Antibody variants against the sulfur carrier SufE

The target is the cysteine desulfuration protein SufE from Micrococcaceae, whose family relays sulfur for iron-sulfur cluster assembly. The site is a largely acidic surface of loops and helical segments, with small contributions from two strands.

Target sequence: MHEQERLELLLEFSDNLPEPPERYAGHEDEMEQVIECQTPLFLALEFSDDPDPEVTIIISAPPEAPTTRGFAGVLVEGLSGHSASVILGVPDDMPNQLGLTKALTPLRLRGMTALLGRIKRNITSHQA

Starting antibody Fv: VH: QVQLQESGPGLVKPSETLSLTCTVSGFSGTKLVVHWVRQAPGKGLEWLGVIDYLGVTPYNTPFTSRLTISVDTSKNQFSLKLSSVTAADTAVYYCARLNGFAFEHWGQGTLVTVSS VL: EIVLTQSPDFQSVTPKEKVTITCRASQSIGTALHWYQQKPDQSPKLLIKHASTLQSGIPSRFSGSGSGTDFTLTINSLEAEDAATYYCQQNLNGQATFGQGTKLEIK

The predicted pose of the binder on its target:
Amino acid sequence: MHEQERLELLLEFSDNLPEPPERYAGHEDEMEQVIECQTPLFLALEFSDDPDPEVTIIISAPPEAPTTRGFAGVLVEGLSGHSASVILGVPDDMPNQLGLTKALTPLRLRGMTALLGRIKRNITSHQA
Amino acid sequence: QVQLQESGPGLVKPSETLSLTCTVSGFSGTKLVVHWVRQAPGKGLEWLGVIDYLGVTPYNTPFTSRLTISVDTSKNQFSLKLSSVTAADTAVYYCARLNGFAFEHWGQGTLVTVSS
Amino acid sequence: EIVLTQSPDFQSVTPKEKVTITCRASQSIGTALHWYQQKPDQSPKLLIKHASTLQSGIPSRFSGSGSGTDFTLTINSLEAEDAATYYCQQNLNGQATFGQGTKLEIK
């Protein structure tokens, strides 16, 4: 897959990123900002009531930052709705393994990797 | 309600280090992110940098050699140090927080004057 | 760096009149433009976020519009309490920048 085709697919994920539930509207200060993303991006996780809970990943990101929204969308599409144990099993360098190193600047790749890391940190913190 | 309060000395001599503290209260979580913004007398607003509870701290590019922002999460305190100050660094210094993508929460600001 | 340029720098205005302040971005920022009011010796106060979304508690005489590079803050019927300096701001690329400000005074 050519670099331009990977970027176009990433922008498709940007368009498909779900908006946060209404309860988060005006309450992004209750979410975790992932400042490595440079663009303001906010994260919250919700967990089902199970020993290995189903994890819902909630992202607030500006529509004006389609690359940032795009890599957040890849993580949401791939991970949200899965169990905590499944998500924790994803390699920390999954963005590299998806071949995104060619489609993203180094700073944006660090942002995506940091977002994955914060998702895992929140899961670990919840189970402790 | 989240409240931000800046504190520090009002007077700093040229070539020395300006040192300020922002204390955050009324926040029930542990994942604070604090921005620093300054305003020279009669001038506009200038963003300096941001820090989170993990110590990740992007700076405004011109300040990268002089600016150090740090956090003590046990006290919800955020510190700013600006080295080698001149009269051009005289300003009101604010700490601020985003809600969504805009600065909704501001401290009252503290004036720092750089003078011999 | 995204530079924001406001116009005018200063305006002396009569109560009840319509006031328009503009902000131009050096590159497209979509609708990621926010407006603040600052009265003397006070902290900035957020008025409008995302070009047009009025903040809770802000009077309806304030409105915002625009996208891309050209943005407008409008005060439809100026009141004496609106005398202040107004700033636009963006935070899209990890380097927040403000316009130089527009000072409104009452005639």
């Amino acid at each position: 897959m050519h670099e331009q085709e990977r970027l176009e697919l990433l922008l498709e994920f940007s368009d498909n990123l779900p908006e946060p539930p209404e309860r988060y509207a005006g309450h992004e200060d209750e979410m975790e900002q992932v400042i490595e993303c440079q663009t303001p991006l906010f994260l919250a996780l919700e967990f089902s009531d199970d020993p290995d809970p189903e994890v819902t990943i909630i992202i607030s990101a500006p529509p004006e930052a389609p690359t940032t929204r795009g890599f957040a969308g890849v993580l949401v599409e791939g991970l949200s709705g899965h169990s905590a144990s499944v998500i924790l099993g994803v390699p920390d360098d999954m963005p590299n393994q998806l071949g995104l190193t060619k489609a993203l600047t180094p700073l944006r790749l660090r942002g995506m990797t940091a977002l994955l890391g914060r998702i895992k940190r929140n899961i670990t913190s919840h189970q402790a | 309600q989240v409240q931000l309060q800046e504190s520090g000395p009002g007077l700093v001599k040229p070539s020395e280090t300006l040192s300020l503290t922002c204390t955050v209260s009324g926040f029930s979580g542990t994942k604070l992110v604090v921005h620093w913004v300054r305003q020279a007398p009669g001038k506009g607003l200038e963003w300096l940098g941001v820090i989170d509870y993990l110590g990740v701290t992007p700076y405004n590019t011109p300040f990268t050699s002089r600016l150090t922002i740090s956090v003590d999460t046990s006290k919800n305190q955020f510190s700013l140090k600006l080295s080698s100050v001149t009269a051009a660094d005289t300003a009101v210094y604010y700490c601020a927080r985003l809600n969504g993508f805009a600065f909704e929460h501001w401290g009252q600001g503290t004036l720092v004057t750089v003078s011999s | 760096e995204i530079v924001l340029t406001q116009s005018p720098d200063f305006q002396s205005v009569t109560p009840k009149e319509k006031v328009t302040i503009t902000c131009r971005a050096s590159q497209s920022i979509g609708t990621a433009l926010h407006w603040y009011q600052q009265k003397p010796d006070q902290s900035p106060k957020l008025l409008i976020k995302h070009a047009s979304t009025l903040q809770s508690g802000i009077p309806s005489r304030f409105s915002g519009s625009g996208s891309g590079t050209d943005f407008t803050l409008t005060i439809n019927s100026l009141e004496a309490e609106d005398a202040a300096t107004y700033y636009c701001q963006q935070n899209l690329n990890g380097q927040a920048t403000f316009g130089q400000g527009t000072k409104l005074e009452i005639k």

Residues are numbered sequentially along each chain, not by an antibody scheme. All structures and binding outcomes here come from computation, and none has been measured in an experiment. Each step alters the incumbent, the best design so far, and its changes are carried forward only if the variant takes its place.

1. Heavy-chain V56, in CDR-H2, rests against target I35 and E36. What does V56R do? Computed binding goes down sharply. The variant cannot be placed reliably on the target, so its contacts are unknown. Arginine might seem a good partner for E36, but a long, charged side chain probably fits poorly where valine covers the nonpolar I35.

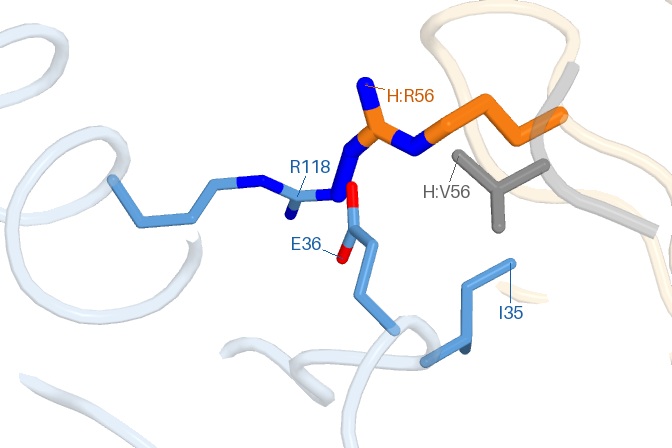
Heavy-chain V56R near target I35, E36 and R118, with the old side chain gray, the new one orange and target residues blue. In every panel, a dashed line is a polar contact in that particular model; the text goes by what most predictions agree on, which may be fewer bonds.

2. Heavy-chain L54 lies against target R121, while light-chain N91 only grazes target P40. How does heavy-chain L54Q/light-chain N91Y fare? The pair is predicted to be strongly deleterious, and no dependable binding geometry emerges. Glutamine may cover the aliphatic stem of R121 less well, or tyrosine may crowd P40, but the two effects cannot be separated.

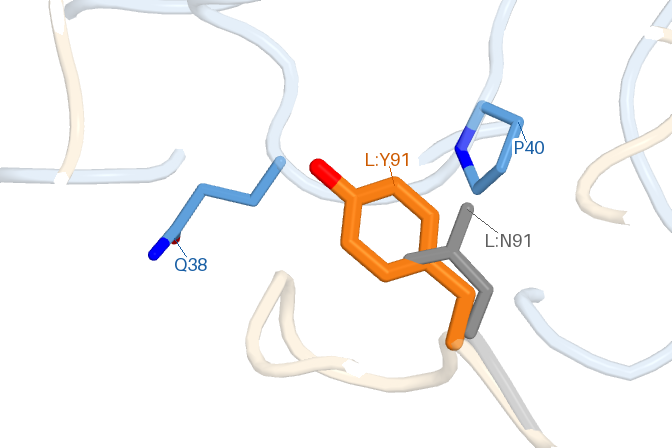
Light-chain N91Y, overlaid beside target Q38 and P40.

3. Heavy-chain N99, in CDR-H3, hydrogen-bonds to the backbone of target G26, E28 and D29 and leans on D29. Light-chain A32 touches target E64 and bonds to it through its own backbone. What follows from heavy-chain N99S/light-chain A32G? Predicted binding is greatly reduced. Serine makes no lasting contact, and glycine keeps only the backbone bond. Heavy-chain V33 also leaves target I35, and heavy-chain H105 loses its bond to target D29. Serine is plausibly too short to reach the target backbone, though the missing alanine methyl may contribute.

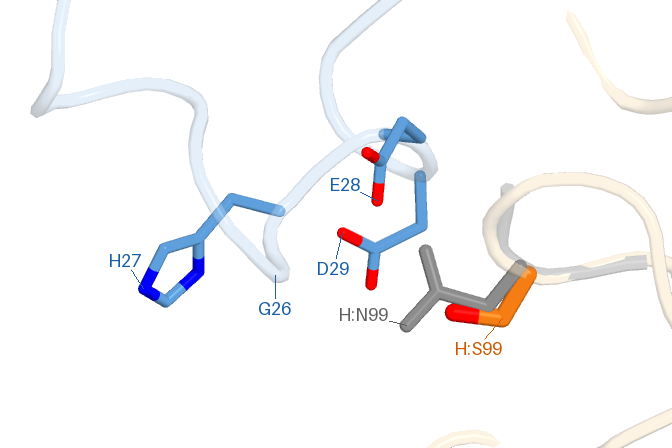
Heavy-chain N99S beside target G26, H27, E28 and D29.

4. Heavy-chain D52 touches target I35 and forms a salt bridge with R118, but sits near the like charge of E36. What is the effect of D52Y? It is predicted to destabilize the complex severely, leaving no trustworthy pose. Any relief from repulsion is probably outweighed by losing the salt bridge and having to accommodate a bulky ring.

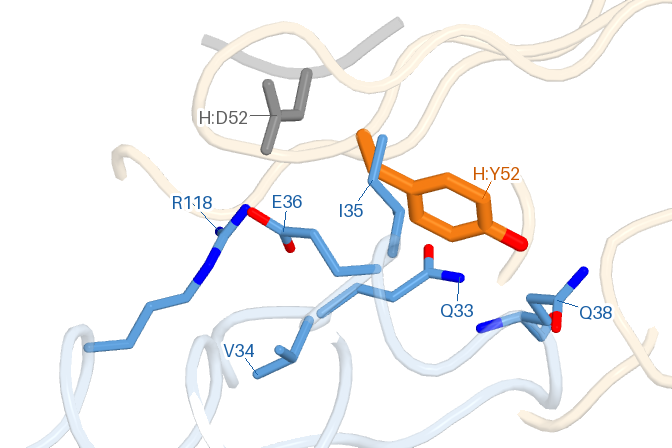
Heavy-chain D52Y, overlaid among target Q33, I35, E36 and R118.

5. Heavy-chain V33 contacts target Q33 and I35, and heavy-chain G100 brushes target E28 and F42. What happens with V33E/G100V? Computed binding falls steeply, and the antibody finds no well-defined placement. Glutamate brings negative charge to an already acidic surface, while valine adds bulk and restricts the CDR-H3 backbone. Either could be responsible.

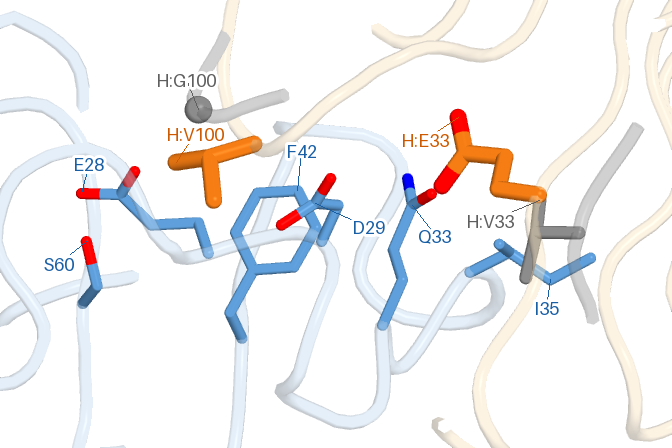
Heavy-chain V33E/G100V, overlaid near target E28, Q33, I35 and F42.

6. Light-chain T31, in CDR-L1, hydrogen-bonds to target E64 through both its side chain and its backbone. How does T31G compare? It is predicted to boost binding, and the variant becomes the incumbent. Glycine keeps the backbone bond, while light-chain H50 now meets target P63 and E64 and hydrogen-bonds to E64. Removing the threonine side chain seems to let this target loop settle against the histidine, trading one bond for a broader contact.

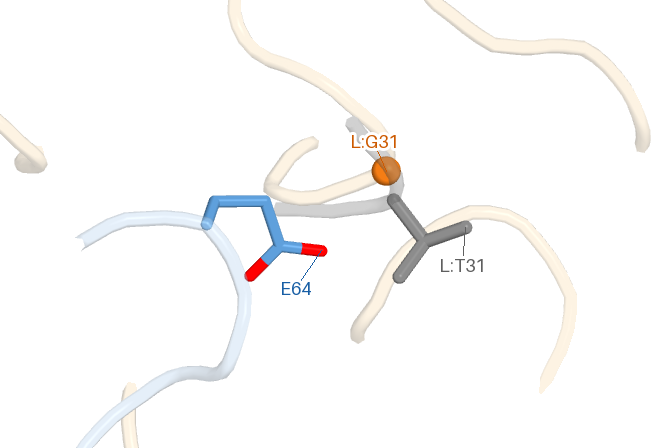
Light-chain T31G next to target E64.

7. Heavy-chain Y53 lies against target E32 and hydrogen-bonds to it. What does Y53R bring? Predicted binding is reduced by a wide margin, with no reliable pose to inspect. Arginine could in principle pair with E32, but it gives up the flat ring and may be repelled by nearby target R118 and R121.

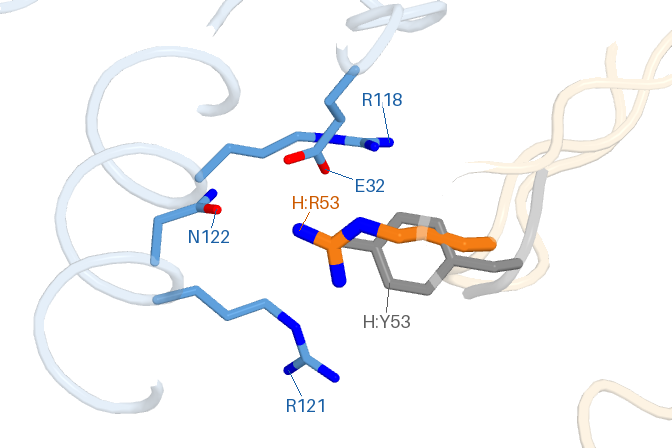
Heavy-chain Y53R, overlaid with target E32, R118, R121 and N122.

8. Heavy-chain K31 lies along target E32, forms a salt bridge with it and hydrogen-bonds to N122. Light-chain G31 has its backbone bond to target E64. What comes of heavy-chain K31N/light-chain G31T? The combination is predicted to diminish binding greatly. Asparagine bonds to the backbone of target D29, E30 and M31 and touches M31 and E32. Threonine regains its side-chain bond, but light-chain H50 loses its contacts with P63 and E64. Undoing step 6 likely explains part of the drop, and the asparagine's new bonds evidently do not make up for it.

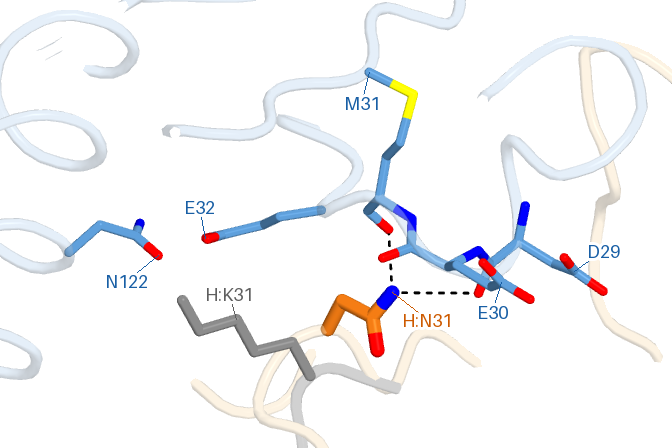
Heavy-chain K31N with target D29, E30, M31, E32 and N122.

9. Heavy-chain G29 has no persistent contact, whereas heavy-chain F101 sits on target P40, F42, A61 and P62. How does G29N/F101Y fare? Computed binding goes up, and both changes pass into the incumbent. Asparagine bonds to the backbone of target D29 and M31 and touches E30. Tyrosine stays on P40, F42 and P62, although heavy-chain L98 loses P40 and F42 and heavy-chain V33 loses target Q33. The added reach of CDR-H1 is a plausible source of the gain, but neither change is tested alone.

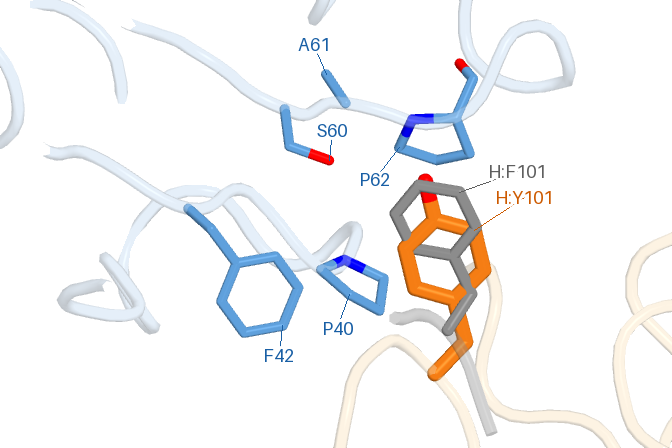
Heavy-chain F101Y against target P40, F42, S60, A61 and P62.

10. Heavy-chain V33 now touches only target I35, and light-chain G31 still bonds to target E64. What does heavy-chain V33S/light-chain G31A do? The pair is predicted to be beneficial and is carried forward. Serine hydrogen-bonds to target Q33, and alanine preserves the backbone bond. Heavy-chain F27, V50 and L98 pick up target D29, I35 and P40, respectively, while heavy-chain N29 loses its bond to D29 and heavy-chain K31 its salt bridge. A small polar residue may suit Q33 while neighbors cover I35, though the alanine could share the credit.

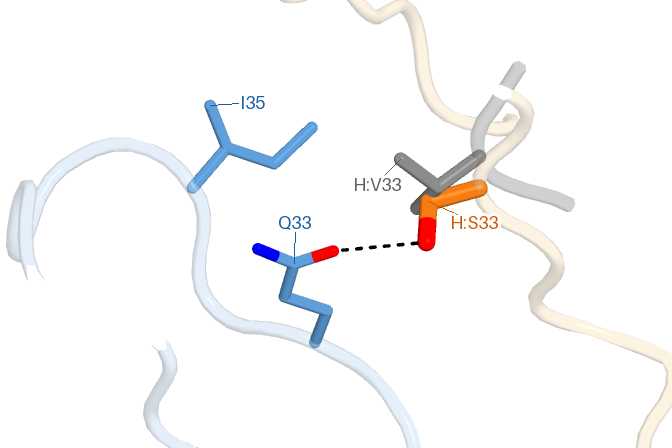
Heavy-chain V33S beside target Q33 and I35.

11. Heavy-chain D52 retains its contact with target I35 and its salt bridge to R118. What is the result of D52E? Predicted binding is much reduced. Glutamate holds no stable contact, and light-chain H50 loses its hydrogen bond to target E64. Together with step 4, this suggests that the position needs a short side chain and that negative charge alone is not enough.

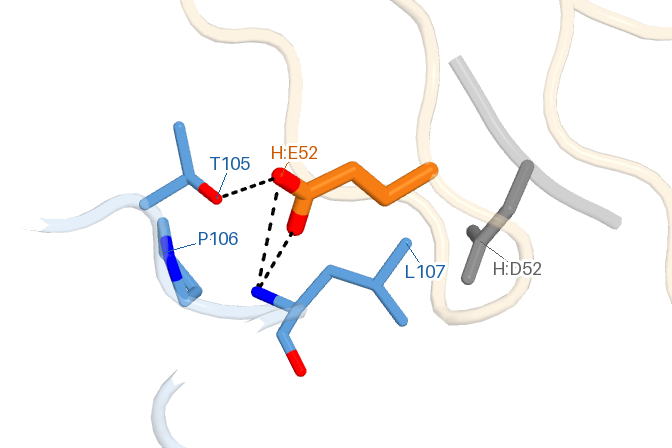
Heavy-chain D52E in an overlay, with target T105, P106 and L107.

12. Heavy-chain F27 and N99 both touch target D29, and N99 bonds to the backbone of G26, E28 and D29. How does F27Y/N99H compare? Computed binding goes down. Tyrosine still touches D29, while histidine contacts E28 and D29 and bonds to E28, without the former backbone bonds. Heavy-chain Y101 gains packing against target S60 but loses P40, heavy-chain N29 loses its bond to target M31, and heavy-chain H105 no longer rests on D29. The missing backbone bonds are the likelier cause, though F27Y is not cleared.

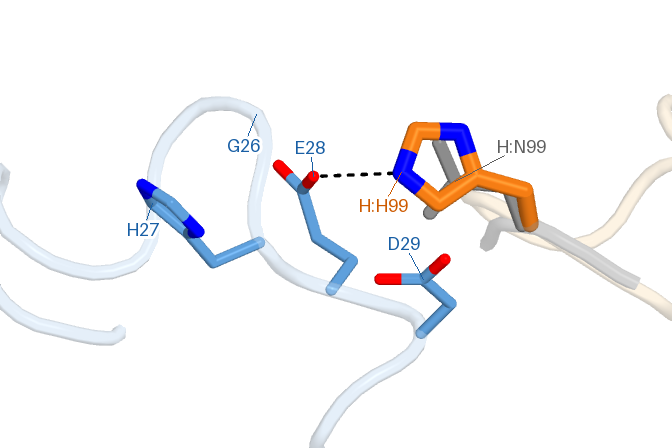
Heavy-chain N99H alongside target G26, H27, E28 and D29.

13. Heavy-chain R97 bonds to the backbone of target D29, within the stretch that heavy-chain N99 holds. What follows from R97Q/N99R? The changes are predicted to destabilize the complex. Glutamine makes no consistent contact, and the new arginine touches G26 and E28 but bonds only to the backbone of G26. Heavy-chain N29 switches its bond from target M31 to D29, while heavy-chain F27 loses its contact with D29 and H105 its bond. Arginine appears to be only a partial substitute for asparagine, and losing R97 may add to the cost.

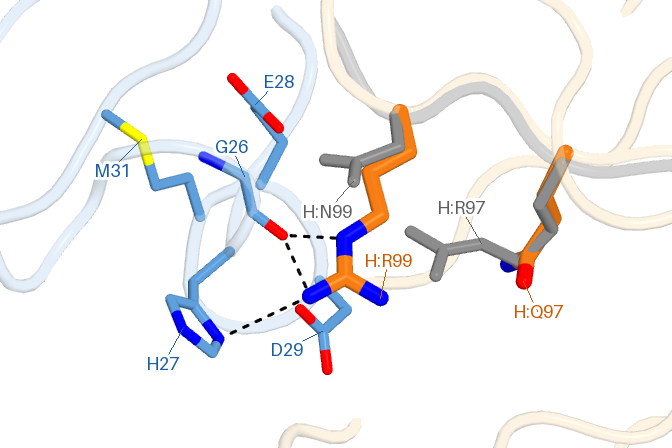
Heavy-chain R97Q/N99R near target G26, E28, D29 and M31.

14. What happens when heavy-chain N99, with its bonds to the backbone of target G26, E28 and D29, is changed alone, as N99T? The change is predicted to be highly deleterious. Threonine merely touches E28. Heavy-chain H105 lets go of target D29 and heavy-chain L98 of P40, although heavy-chain N29 regains a bond to D29. This step isolates the position, and it suggests that a short, branched alcohol cannot reproduce the reach and bonding geometry of the amide.

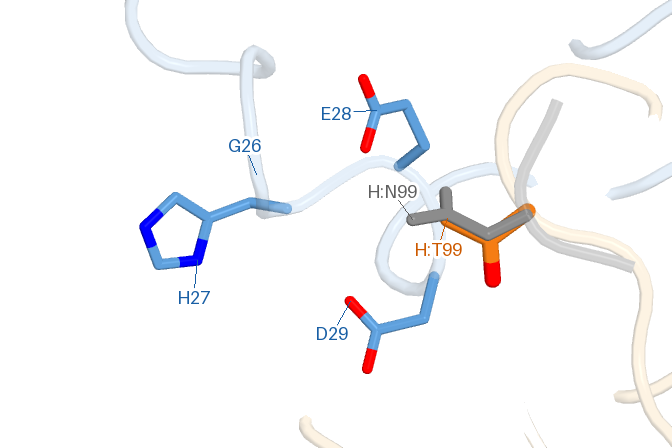
Heavy-chain N99T facing target G26, H27, E28 and D29.

15. Heavy-chain H105 touches and hydrogen-bonds to target D29, whose backbone heavy-chain N99 also engages. What does N99L/H105N do? Computed binding drops a long way. Leucine lies against E28 and D29 without bonding, and the new asparagine has no regular partner. Heavy-chain N29 loses target E30 and M31, and heavy-chain R97 loses its bond to D29. Leucine resembles asparagine in shape but lacks its polar atoms, which again points to the backbone bonds, with H105N a possible contributor.

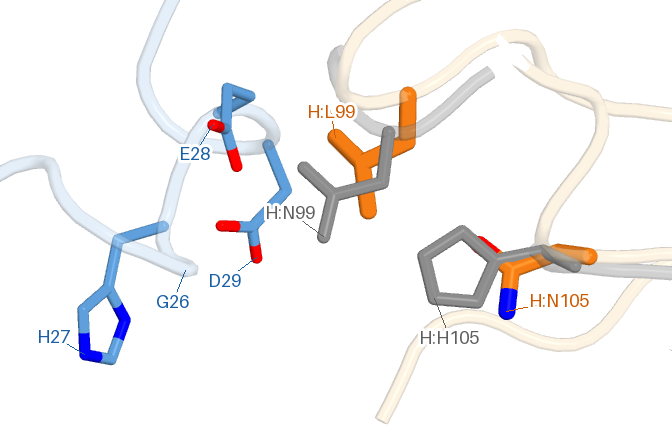
Heavy-chain N99L/H105N with target G26, H27, E28 and D29.

16. In the incumbent, heavy-chain Y101 covers target P40, F42, A61 and P62 and hydrogen-bonds to S60 and the backbone of A61. Heavy-chain N99 holds the backbone of G26, E28 and D29. How does N99S/Y101F fare? It is predicted to diminish binding. Serine only skims E28 and D29, and phenylalanine keeps the packing without the hydroxyl's bonds. New bonds join heavy-chain S28 to target E30 and the backbone of light-chain L92 to target T39, while heavy-chain L98 leaves P40. The other replacements of N99 make serine the main suspect, without proving it.

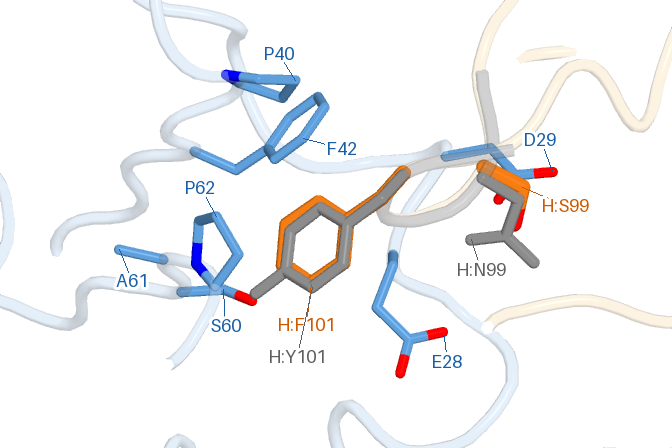
Heavy-chain N99S/Y101F among target E28, D29, P40, F42, S60, A61 and P62.

17. Heavy-chain Y101 covers the target's P40, F42, A61 and P62 patch and bonds to S60 and A61, while heavy-chain H105 engages target D29. What is the effect of Y101V/H105R? Predicted binding is essentially unchanged, and the incumbent stays. Valine touches only P40 and P62, arginine finds no lasting partner, and heavy-chain L98 loses P40. The contacts do not explain why these losses cost so little.

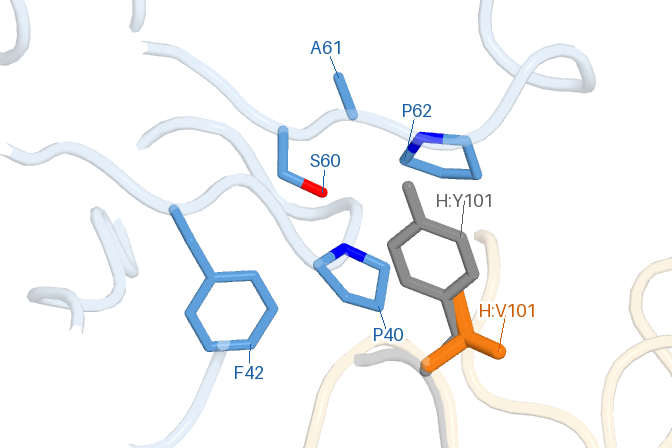
Heavy-chain Y101V over target P40, F42, S60, A61 and P62.

The best design is the incumbent from step 10, which carries heavy-chain G29N/V33S/F101Y and light-chain T31A. Its predicted binding is greatly improved over the start, and its interface is modelled with confidence.

Final sequence: VH: QVQLQESGPGLVKPSETLSLTCTVSGFSNTKLSVHWVRQAPGKGLEWLGVIDYLGVTPYNTPFTSRLTISVDTSKNQFSLKLSSVTAADTAVYYCARLNGYAFEHWGQGTLVTVSS VL: EIVLTQSPDFQSVTPKEKVTITCRASQSIGAALHWYQQKPDQSPKLLIKHASTLQSGIPSRFSGSGSGTDFTLTINSLEAEDAATYYCQQNLNGQATFGQGTKLEIK

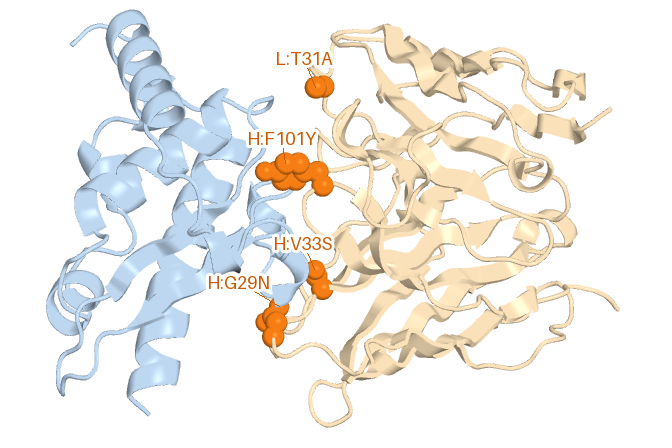
The whole final complex, with the target pale blue, the antibody pale orange and the side chains that differ from the start as orange spheres.

The predictions favor asparagine at heavy-chain 99, bonding to the backbone of target G26, E28 and D29. Every variant that replaces it has lower computed binding. They also favor a short acid at heavy-chain 52 for target R118, tyrosine at heavy-chain 53 for target E32, and a compact nonpolar residue at heavy-chain 56 over target I35. At light-chain 31, glycine or alanine keeps the backbone bond to target E64 and appears to leave room for light-chain H50.

Heavy-chain N29 and S33 offer small polar groups to the target's M31 backbone and to Q33, though their support comes only from paired changes. Heavy-chain 101 covers target P40 and P62 as phenylalanine, tyrosine or valine, so nonpolar contact there seems more important than a particular ring.

The predictions argue against arginine at heavy-chain 53 or 56, despite the acidic site, and against lengthening heavy-chain 52, even with its charge preserved. Less firmly, they disfavor an acid at heavy-chain 33 and added bulk at heavy-chain 100 or light-chain 91.